# Designing a minibinder against bleomycin resistance protein

Target, bleomycin resistance protein: MLTAIHPKLPMRDKAATKDFYLDKLGFQPLGSTDYEGYLMIQKDQVQIHFFEFKELNPLENYGQVYIRTDRIEELYHMALDKNLNLPTDGHLHTKPWGQKEFSLLDPDHNLLTFGQNM

Starting binder, 84 residues: SDAEQEAKREMAEIVRIYLQELLREARDLKRKVKSPRAKFALANIIAEIEQLLKDIAIAPNANVDDYKLRASILYHGVRHVKNK

In silico complex, binder last:
């Protein structure tokens, strides 16, 4: 039985990644060890890992994750209150196939899409 | 009756119509972008849209939740490139 998978995303600056995910988006660090060049975070049942890649060009980063939630509107309003970066057309709306979604860009232009099936 | 199966077919048709428009957009964007990485990302997205359209055509009322999720991911992939 497979039990989990966790995306690994690049980060240029661990402090900036911590500010975005921990301080603003409400994730918590996973475990007690702070490894150089690596970051593991968790919120509820969602884990994301980061590896350091200082040479990353964010304008060439097409990486994305899709995160399912049952509290899409609360999460969206929190993101607005924290002034998080939304891409063009990333504001909350319902797609014709019933997914209510919004998106965020992290400091390295990883795209986070949050979705709830309506 | 087969009300649930009909609802699945209707949802798959909604997804199919949107995927056809997304495919046109992705192809047009690929012609316009200069970055080799952007062209490669769009080529992969285009191939996945084409495969999803094929999957829907073969089994329109099966795996509809999979079709919806794949369509969302492909949509956001195209937008992520476009918004650069």
């Amino acid at each position: 039985m497979l039990t989990a998978i966790h995306p690994k995303l690049p980060m240029r600056d661990k402090a900036a990644t911590k500010d975005f995910y921990l301080d603003k988006l409400g994730f918590q660090p996973l475990g007690s060890t702070d490894y150089e060049g690596y970051l593991m975070i968790q919120k509820d049942q969602v884990q994301i890992h980061f590896f350091e890649f200082k040479e990353l060009n964010p304008l060439e980063n097409y990486g994305q994750v899709y995160i399912r939630t049952d509290r899409i509107e609360e999460l969206y309003h929190m993101a607005l209150d924290k002034n998080l970066n939304l891409p063009t057309d990333g504001h909350l709306h319902t797609k014709p196939w019933g997914q209510k979604e919004f998106s965020l860009l992290d400091p390295d232009h990883n795209l986070l899409t949050f979705g709830q099936n309506m | 009756s087969d009300a649930e199966q009909e609802a699945k077919r209707e949802m798959a048709e909604i997804v199919r119509i949107y995927l056809q428009e997304l495919l046109r957009e992705a192809r047009d964007l690929k012609r316009k972008v200069k970055s080799p990485r952007a062209k490669f990302a769009l080529a992969n997205i285009i191939a996945e849209i084409e495969q999803l359209l094929k999957d829907i055509a073969i089994a329109p009322n099966a795996n509809v939740d999979d079709y919806k999720l794949r369509a969302s991911i492909l949509y956001h992939g195209v937008r992520h490139v476009k918004n650069k």

The site was a set of target strands, bearing Y66, K95 and E101, bordered by loops containing Y62, D89 and W97. Binder helix 3 lay across the strands, helix 1 met target P96 and W97, and helix 2 and the C-terminus approached target Y62.

All structures and effects on binding described here were computed, and none was measured. In each round the best design so far, called the template, was changed and the variant compared with it. Changed residues always belong to the binder.

## The loops bordering the site

Round 1 made S35→D in a binder loop, where the serine had hydrogen-bonded to target E60. Predicted affinity decreased, and the starting design remained the template. The aspartate formed a hydrogen bond with target Y62 but placed its negative charge near E60, a repulsion that probably outweighed the new bond.

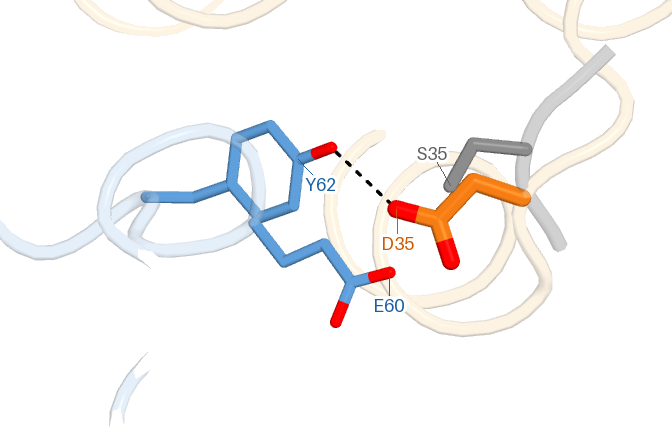
S35→D beside target E60 and Y62, with the old side chain in gray, the new one in orange and target residues in blue. The close-ups each come from a single predicted structure, whose polar contacts are dashed; the text counts only contacts that most of the models share.

In round 2, R79→Q replaced a helix 3 arginine that formed a salt bridge with target D89. The change was computed to be unfavorable and was dropped. Glutamine, shorter and uncharged, only grazed D89, so the missing charge pair was the likely cost.

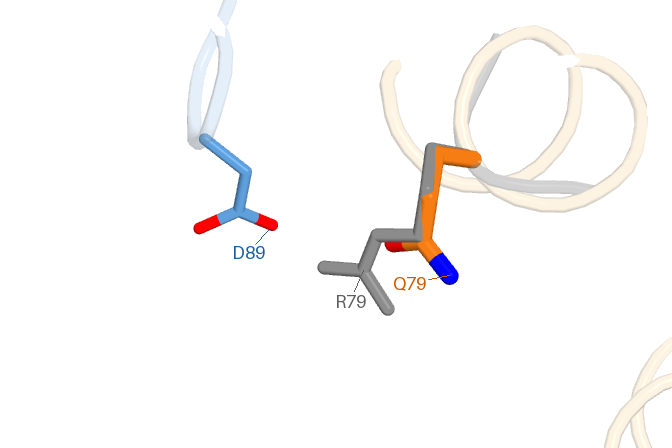
R79→Q with target D89.

## Helix 3 and its neighbors along the strands

Round 3 combined R37→L, K54→A and H76→N. R37 had rested against target E60, K54 had no persistent target contact, and H76 had hydrogen-bonded to target E101 while packing on T113. Predicted affinity increased, and all three changes entered the template.

L37 still lay against E60. N76 kept the bond to E101 and added one to target K95, while binder D65 gained a bond to target N117. An amide can donate and accept hydrogen bonds at once, which may suit a spot between an acid and a lysine. No change was tested alone, however, so none could be credited individually.

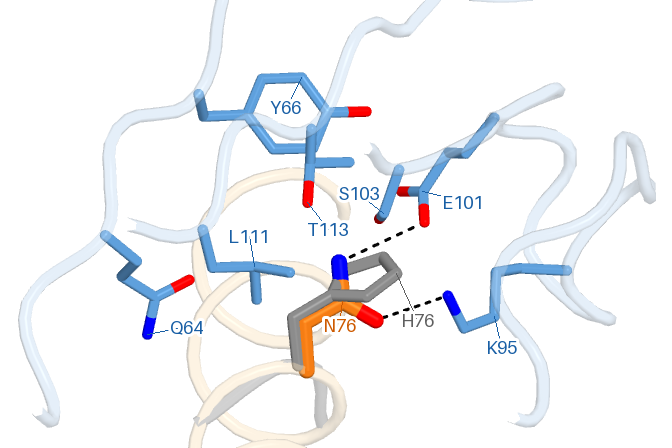
H76→N among target residues including K95, E101 and T113.

L69→Q, in round 4, altered a leucine that packed on target Y66. It was computed to be strongly unfavorable, and leucine stayed. The glutamine still touched Y66 and hydrogen-bonded to target R68, but binder S72 lost its packing on Y66, and the bonds from binder D65 and K68 to target N117 and W97, respectively, disappeared. A polar amide was probably a poor cover for the aromatic ring.

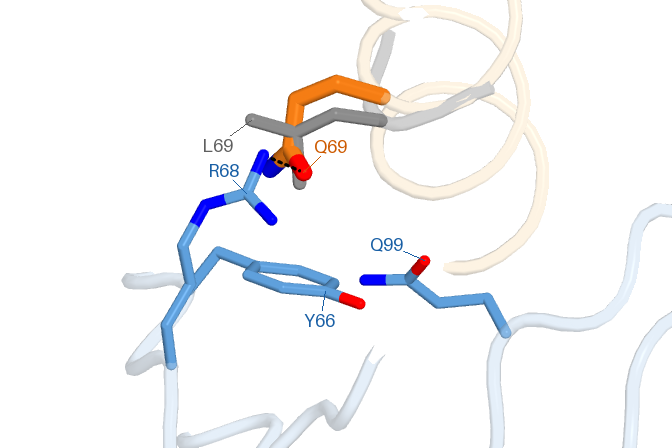
L69→Q near target Y66, R68 and Q99.

Round 5 introduced V81→A, where the valine had lain against target Y62. Predicted affinity fell sharply, so the template was retained. Alanine still reached Y62, but the hydrogen bonds made by binder S35, D65 and the I73 backbone were lost. Such scattered losses suggested that valine's bulk helped seat the whole binder.

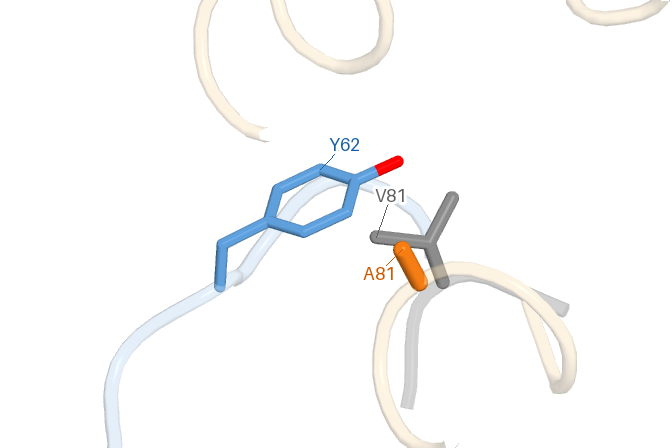
V81→A against target Y62.

Round 6 brought together I14→F, L37→N and H80→F. I14 had touched target P96, and L37 target E60. H80 had packed on target Y62 and L111 and hydrogen-bonded to the backbone of N61, G63 and H109. The combination was computed to be highly unfavorable and was discarded.

F14 now reached target W97, and N37 bonded to the E60 backbone. F80 packed on target Y62, Q64, L105 and L111, but its ring could not replace histidine's hydrogen bonds. That loss was a plausible cause, although this round could not separate the three changes.

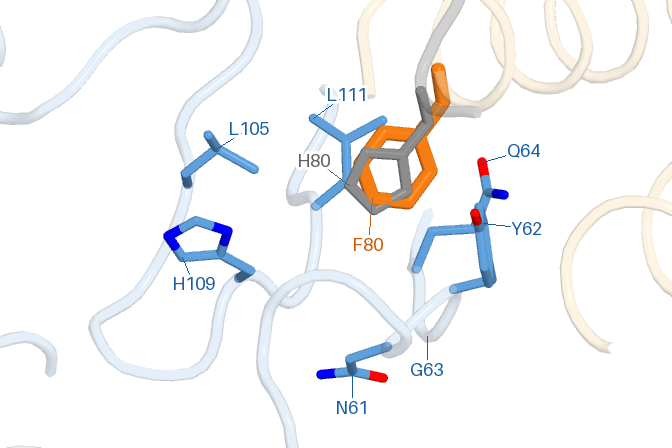
H80→F among target N61, Y62, G63, H109 and L111.

Round 7 returned to the leucine on target Y66 with L69→G. A large decrease in predicted affinity followed, and leucine was again kept. Glycine left Y66 and scarcely brushed target R68. Together with round 4, this pointed to a need for a substantial nonpolar side chain, though glycine may also have weakened the helix.

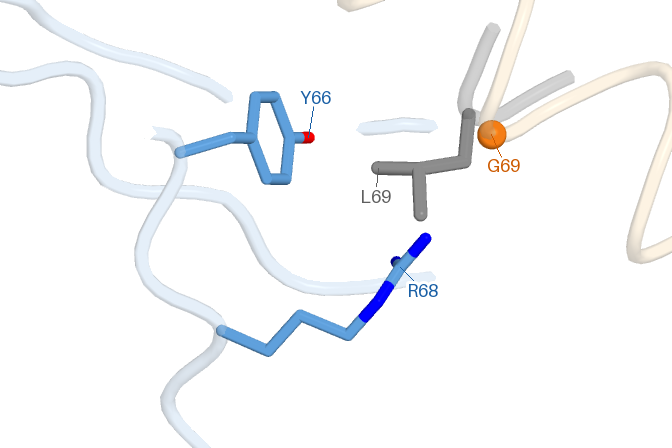
L69→G near target Y66 and R68.

In round 8, Y75→K exchanged a tyrosine that packed along target K95. This was computed to be unfavorable and was not adopted. The lysine still touched K95, and binder R79 gained a bond to target S103, but the D65–N117 bond and the packing of binder S72 on target Y66 were lost. An aromatic face probably suited the hydrocarbon stem of K95 better than another positive side chain did.

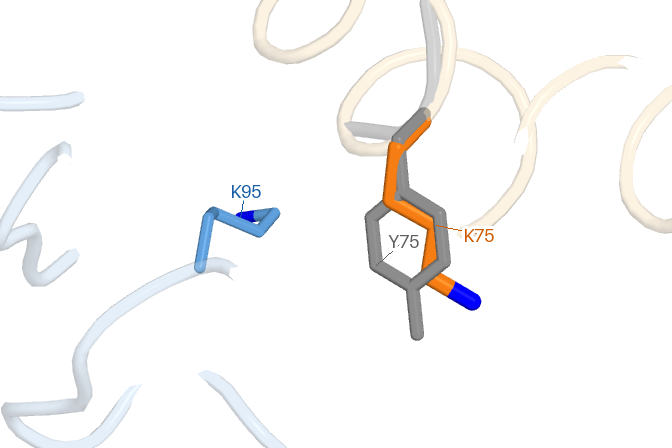
Y75→K alongside target K95.

## The faces toward target W97 and Y62

Round 9 made A71→L, enlarging an alanine that touched target W97. The change was computed to be favorable, and L71 joined the template. Leucine packed on W97 and binder K68 settled against target G98, although binder I14 and V15 lost their target contacts and K68 lost its backbone bond to W97. Fuller nonpolar coverage of the indole ring likely more than paid for these losses.

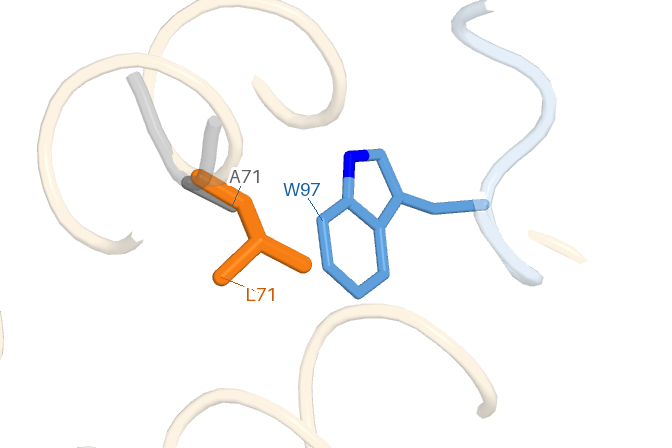
A71→L against target W97.

L71→Q followed in round 10, replacing the leucine just placed on W97. Predicted affinity decreased, leaving the template as it was. Glutamine maintained the contact, and binder I14 returned to target P96. Since the two side chains are similar in size, polarity was the probable drawback.

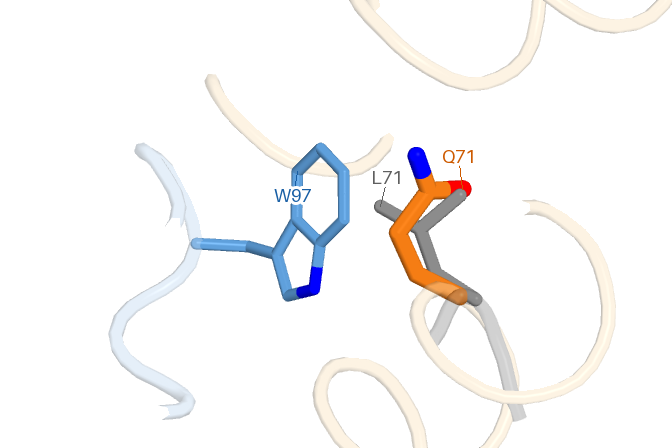
L71→Q against target W97.

Round 11 tested S72→A. The serine had packed on target Y66 and hydrogen-bonded to target W97 and E101. Its replacement was computed to be unfavorable and was set aside. Alanine preserved the packing but neither bond, suggesting that the small hydroxyl was useful for satisfying polar groups within the interface.

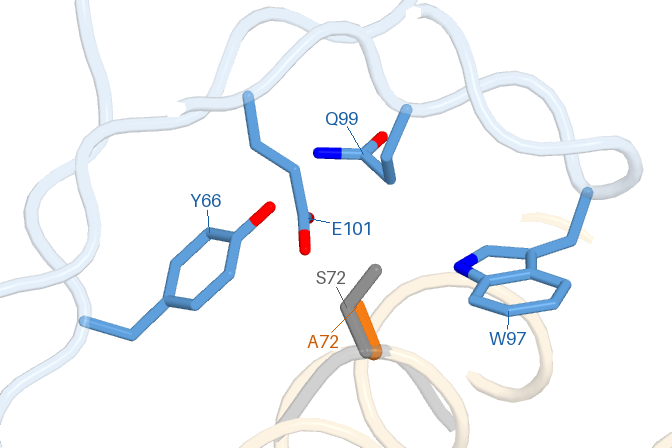
S72→A among target Y66, W97, Q99 and E101.

Round 12 combined D65→Q, V81→I and K84→E. D65 had bonded to target N117, and V81 had packed on target Y62. K84 had touched target L59 and Y62 and bonded to H109 and the backbone of P58 and N61. Predicted affinity went down, and none of the changes was kept.

Q65 and I81 retained their predecessors' partners. E84 held Y62 and H109 but lost L59 and the backbone bonds, and binder A41 left Y62. A carboxylate cannot donate hydrogen bonds to backbone carbonyls, which offered one explanation, but the three effects were not separated.

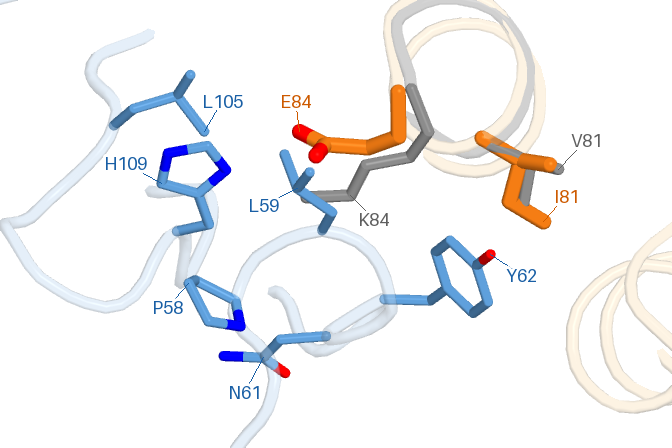
K84→E and V81→I near target P58, L59, N61, Y62 and H109.

In round 13, M11→S shortened a helix 1 methionine that packed on target W97. The result was computed to be unfavorable, so methionine remained. Serine made no lasting target contact, and binder K68 lost its hold on target G98 and N117. The long nonpolar side chain had probably helped enclose the tryptophan.

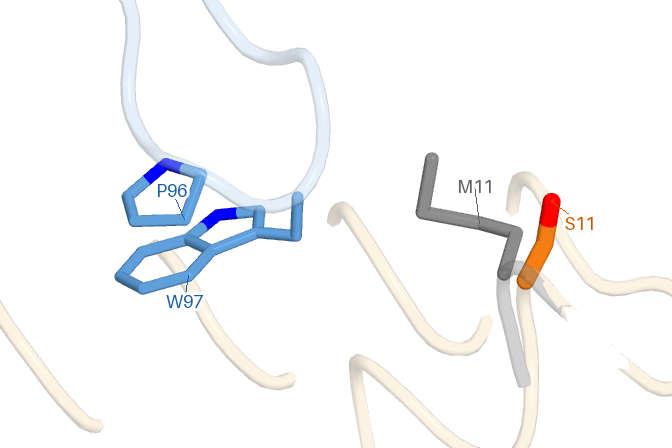
M11→S near target P96 and W97.

H80→Q, in round 14, replaced the histidine that packed on target Y62 and L111 and bonded to the backbone of N61, G63 and H109. Predicted affinity dropped steeply, and the variant was discarded. Glutamine kept the packing and the G63 bond and added a bond to target Q64, but it lost those to N61 and H109. A flexible amide apparently could not reproduce the geometry of the imidazole ring.

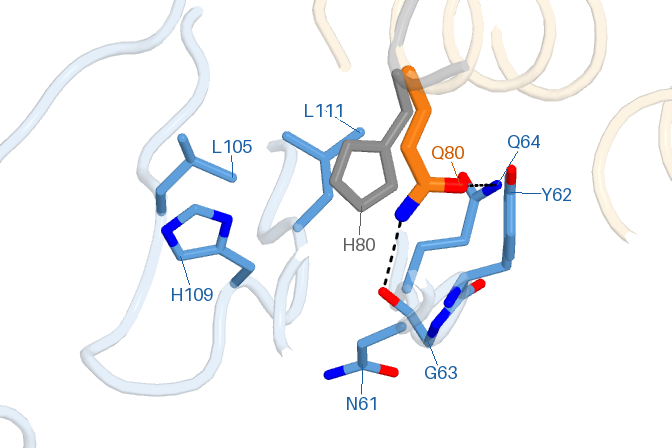
H80→Q among target N61, Y62, G63, Q64 and H109.

Round 15 made K68→R, where lysine had packed on target W97 and G98 and bonded to target N117. Predicted affinity was essentially unchanged, and the template kept its lysine. Arginine still packed on W97 and bonded to the backbone of W97 and G98, while both binder positions 65 and 68 lost their bonds to N117. The gains and losses seemed to balance.

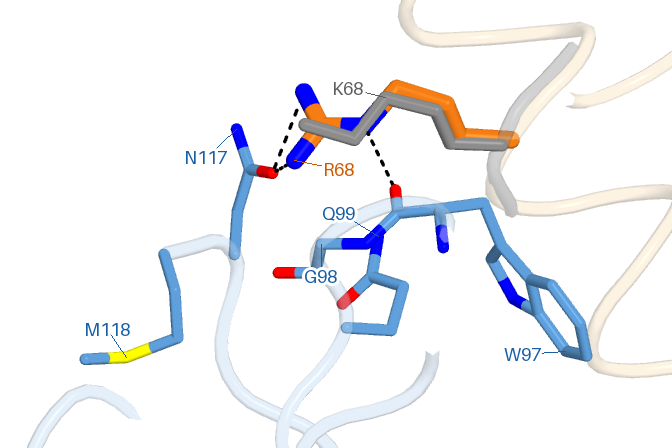
K68→R near target W97, G98 and N117.

Round 16 applied H80→F alone, again removing the histidine that bonded to the target backbone beside Y62. It was computed to be very unfavorable and was not carried forward. Phenylalanine packed on target Y62, Q64 and L111 without hydrogen bonds, and binder S35, A38 and A41 lost their target contacts. This change was thus sufficient for a large penalty like that of round 6. With round 14, it implied that the position needed a ring and polar atoms together.

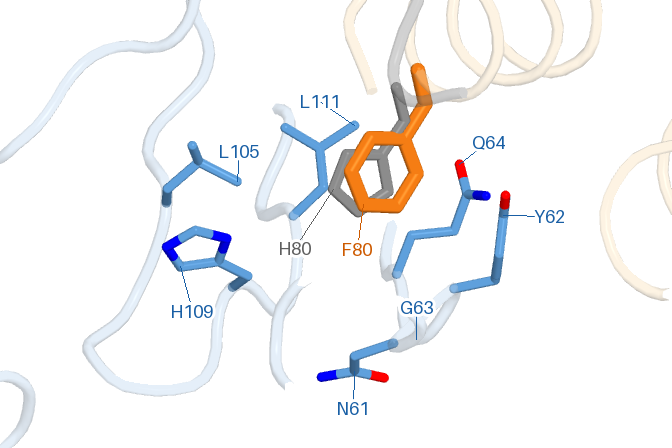
H80→F alone, among target N61, Y62, G63, Q64 and L111.

In round 17, Y75→W enlarged the aromatic residue that by then packed on both target K95 and W97. The change was computed to be about neutral, so tyrosine stayed. Tryptophan kept both partners, and binder N76 gained contact with target T113. Either ring appeared to supply the surface that lysine had lacked.

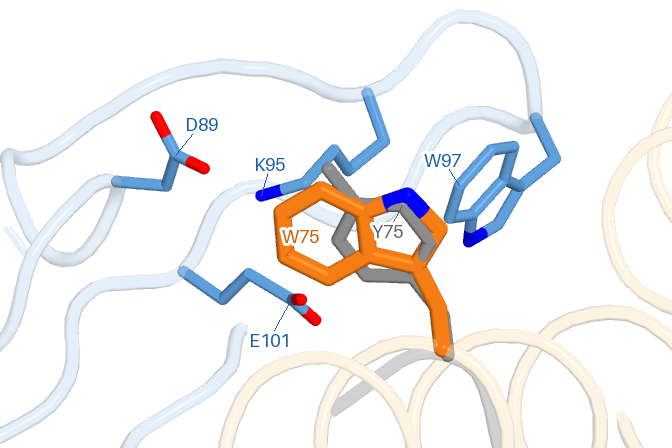
Y75→W near target D89, K95, W97 and E101.

Round 18 made L71→Y at the leucine lying on target W97. Predicted affinity decreased greatly, and leucine was retained. Tyrosine packed on W97, as binder I14 and V15 now did, but binder K68 lost target G98 and N117, and the D65–N117 bond broke. The bulky ring probably shifted the helix. Of the four residues tried here, the medium-sized aliphatic one fared best.

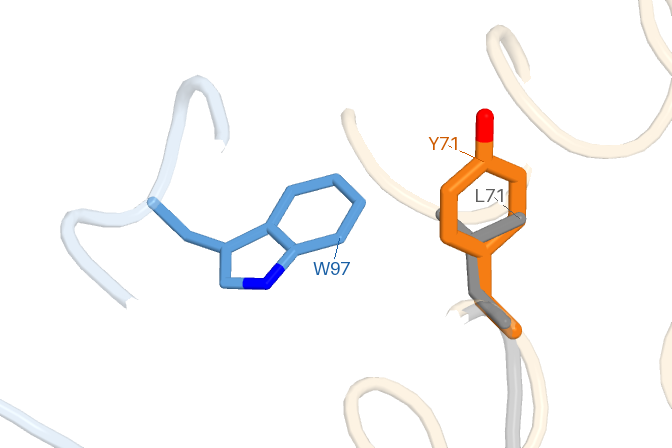
L71→Y against target W97.

## Helix 2

Round 19 introduced F40→Q at a position with no persistent target contact. Predicted affinity increased, and the variant became the template. Glutamine made no steady contact either, so the interface contacts did not explain the gain.

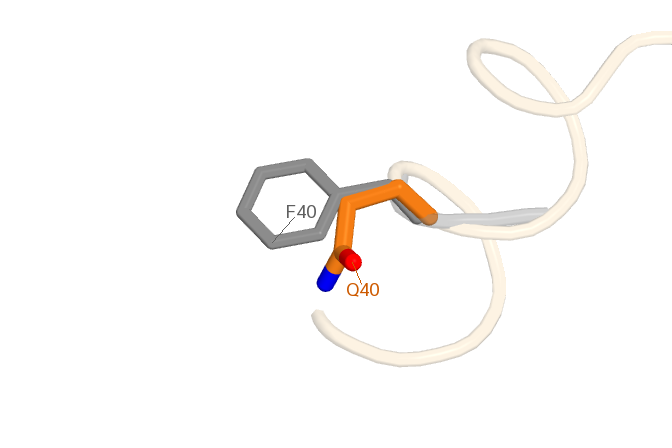
F40→Q, with no target residue close enough to be drawn.

## The whole interface

The design from round 19 was the best overall, carrying R37→L, F40→Q, K54→A, A71→L and H76→N. Its predicted affinity was far above that of the starting binder, and its interface was modelled with confidence.

Final binder: SDAEQEAKREMAEIVRIYLQELLREARDLKRKVKSPLAKQALANIIAEIEQLLADIAIAPNANVDDYKLRLSILYNGVRHVKNK

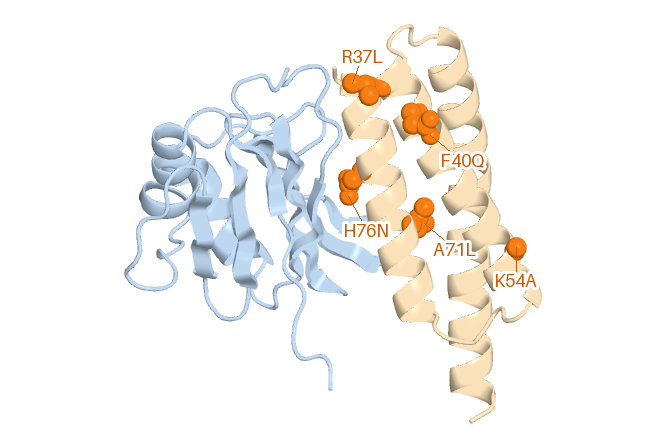
The final complex, with the target in pale blue, the binder in pale orange and side chains that differ from the start as orange spheres.

The predictions favored an interface carried by binder helix 3, with well-fitted nonpolar side chains on the target's aromatic residues: L69 on Y66, V81 on Y62, and L71, assisted by M11 from helix 1, on W97. Binder position 75 preferred an aromatic ring against target K95, and position 68 accepted lysine or arginine.

Among polar contacts, the predictions most strongly favored binder H80 bonding to the target backbone, along with the S72 hydroxyl at target W97 and E101, R79 opposite target D89, and serine over aspartate beside target E60. Binder N76 and K84 were also part of the preferred interface, though the evidence for them came only from combined changes.

The changes to avoid, by these predictions, were an acid near target E60, a lysine against target K95, smaller or more polar replacements for the nonpolar contacts, an aromatic ring as large as tyrosine at binder position 71, and trading H80 for a side chain that supplied only its ring or only its polarity.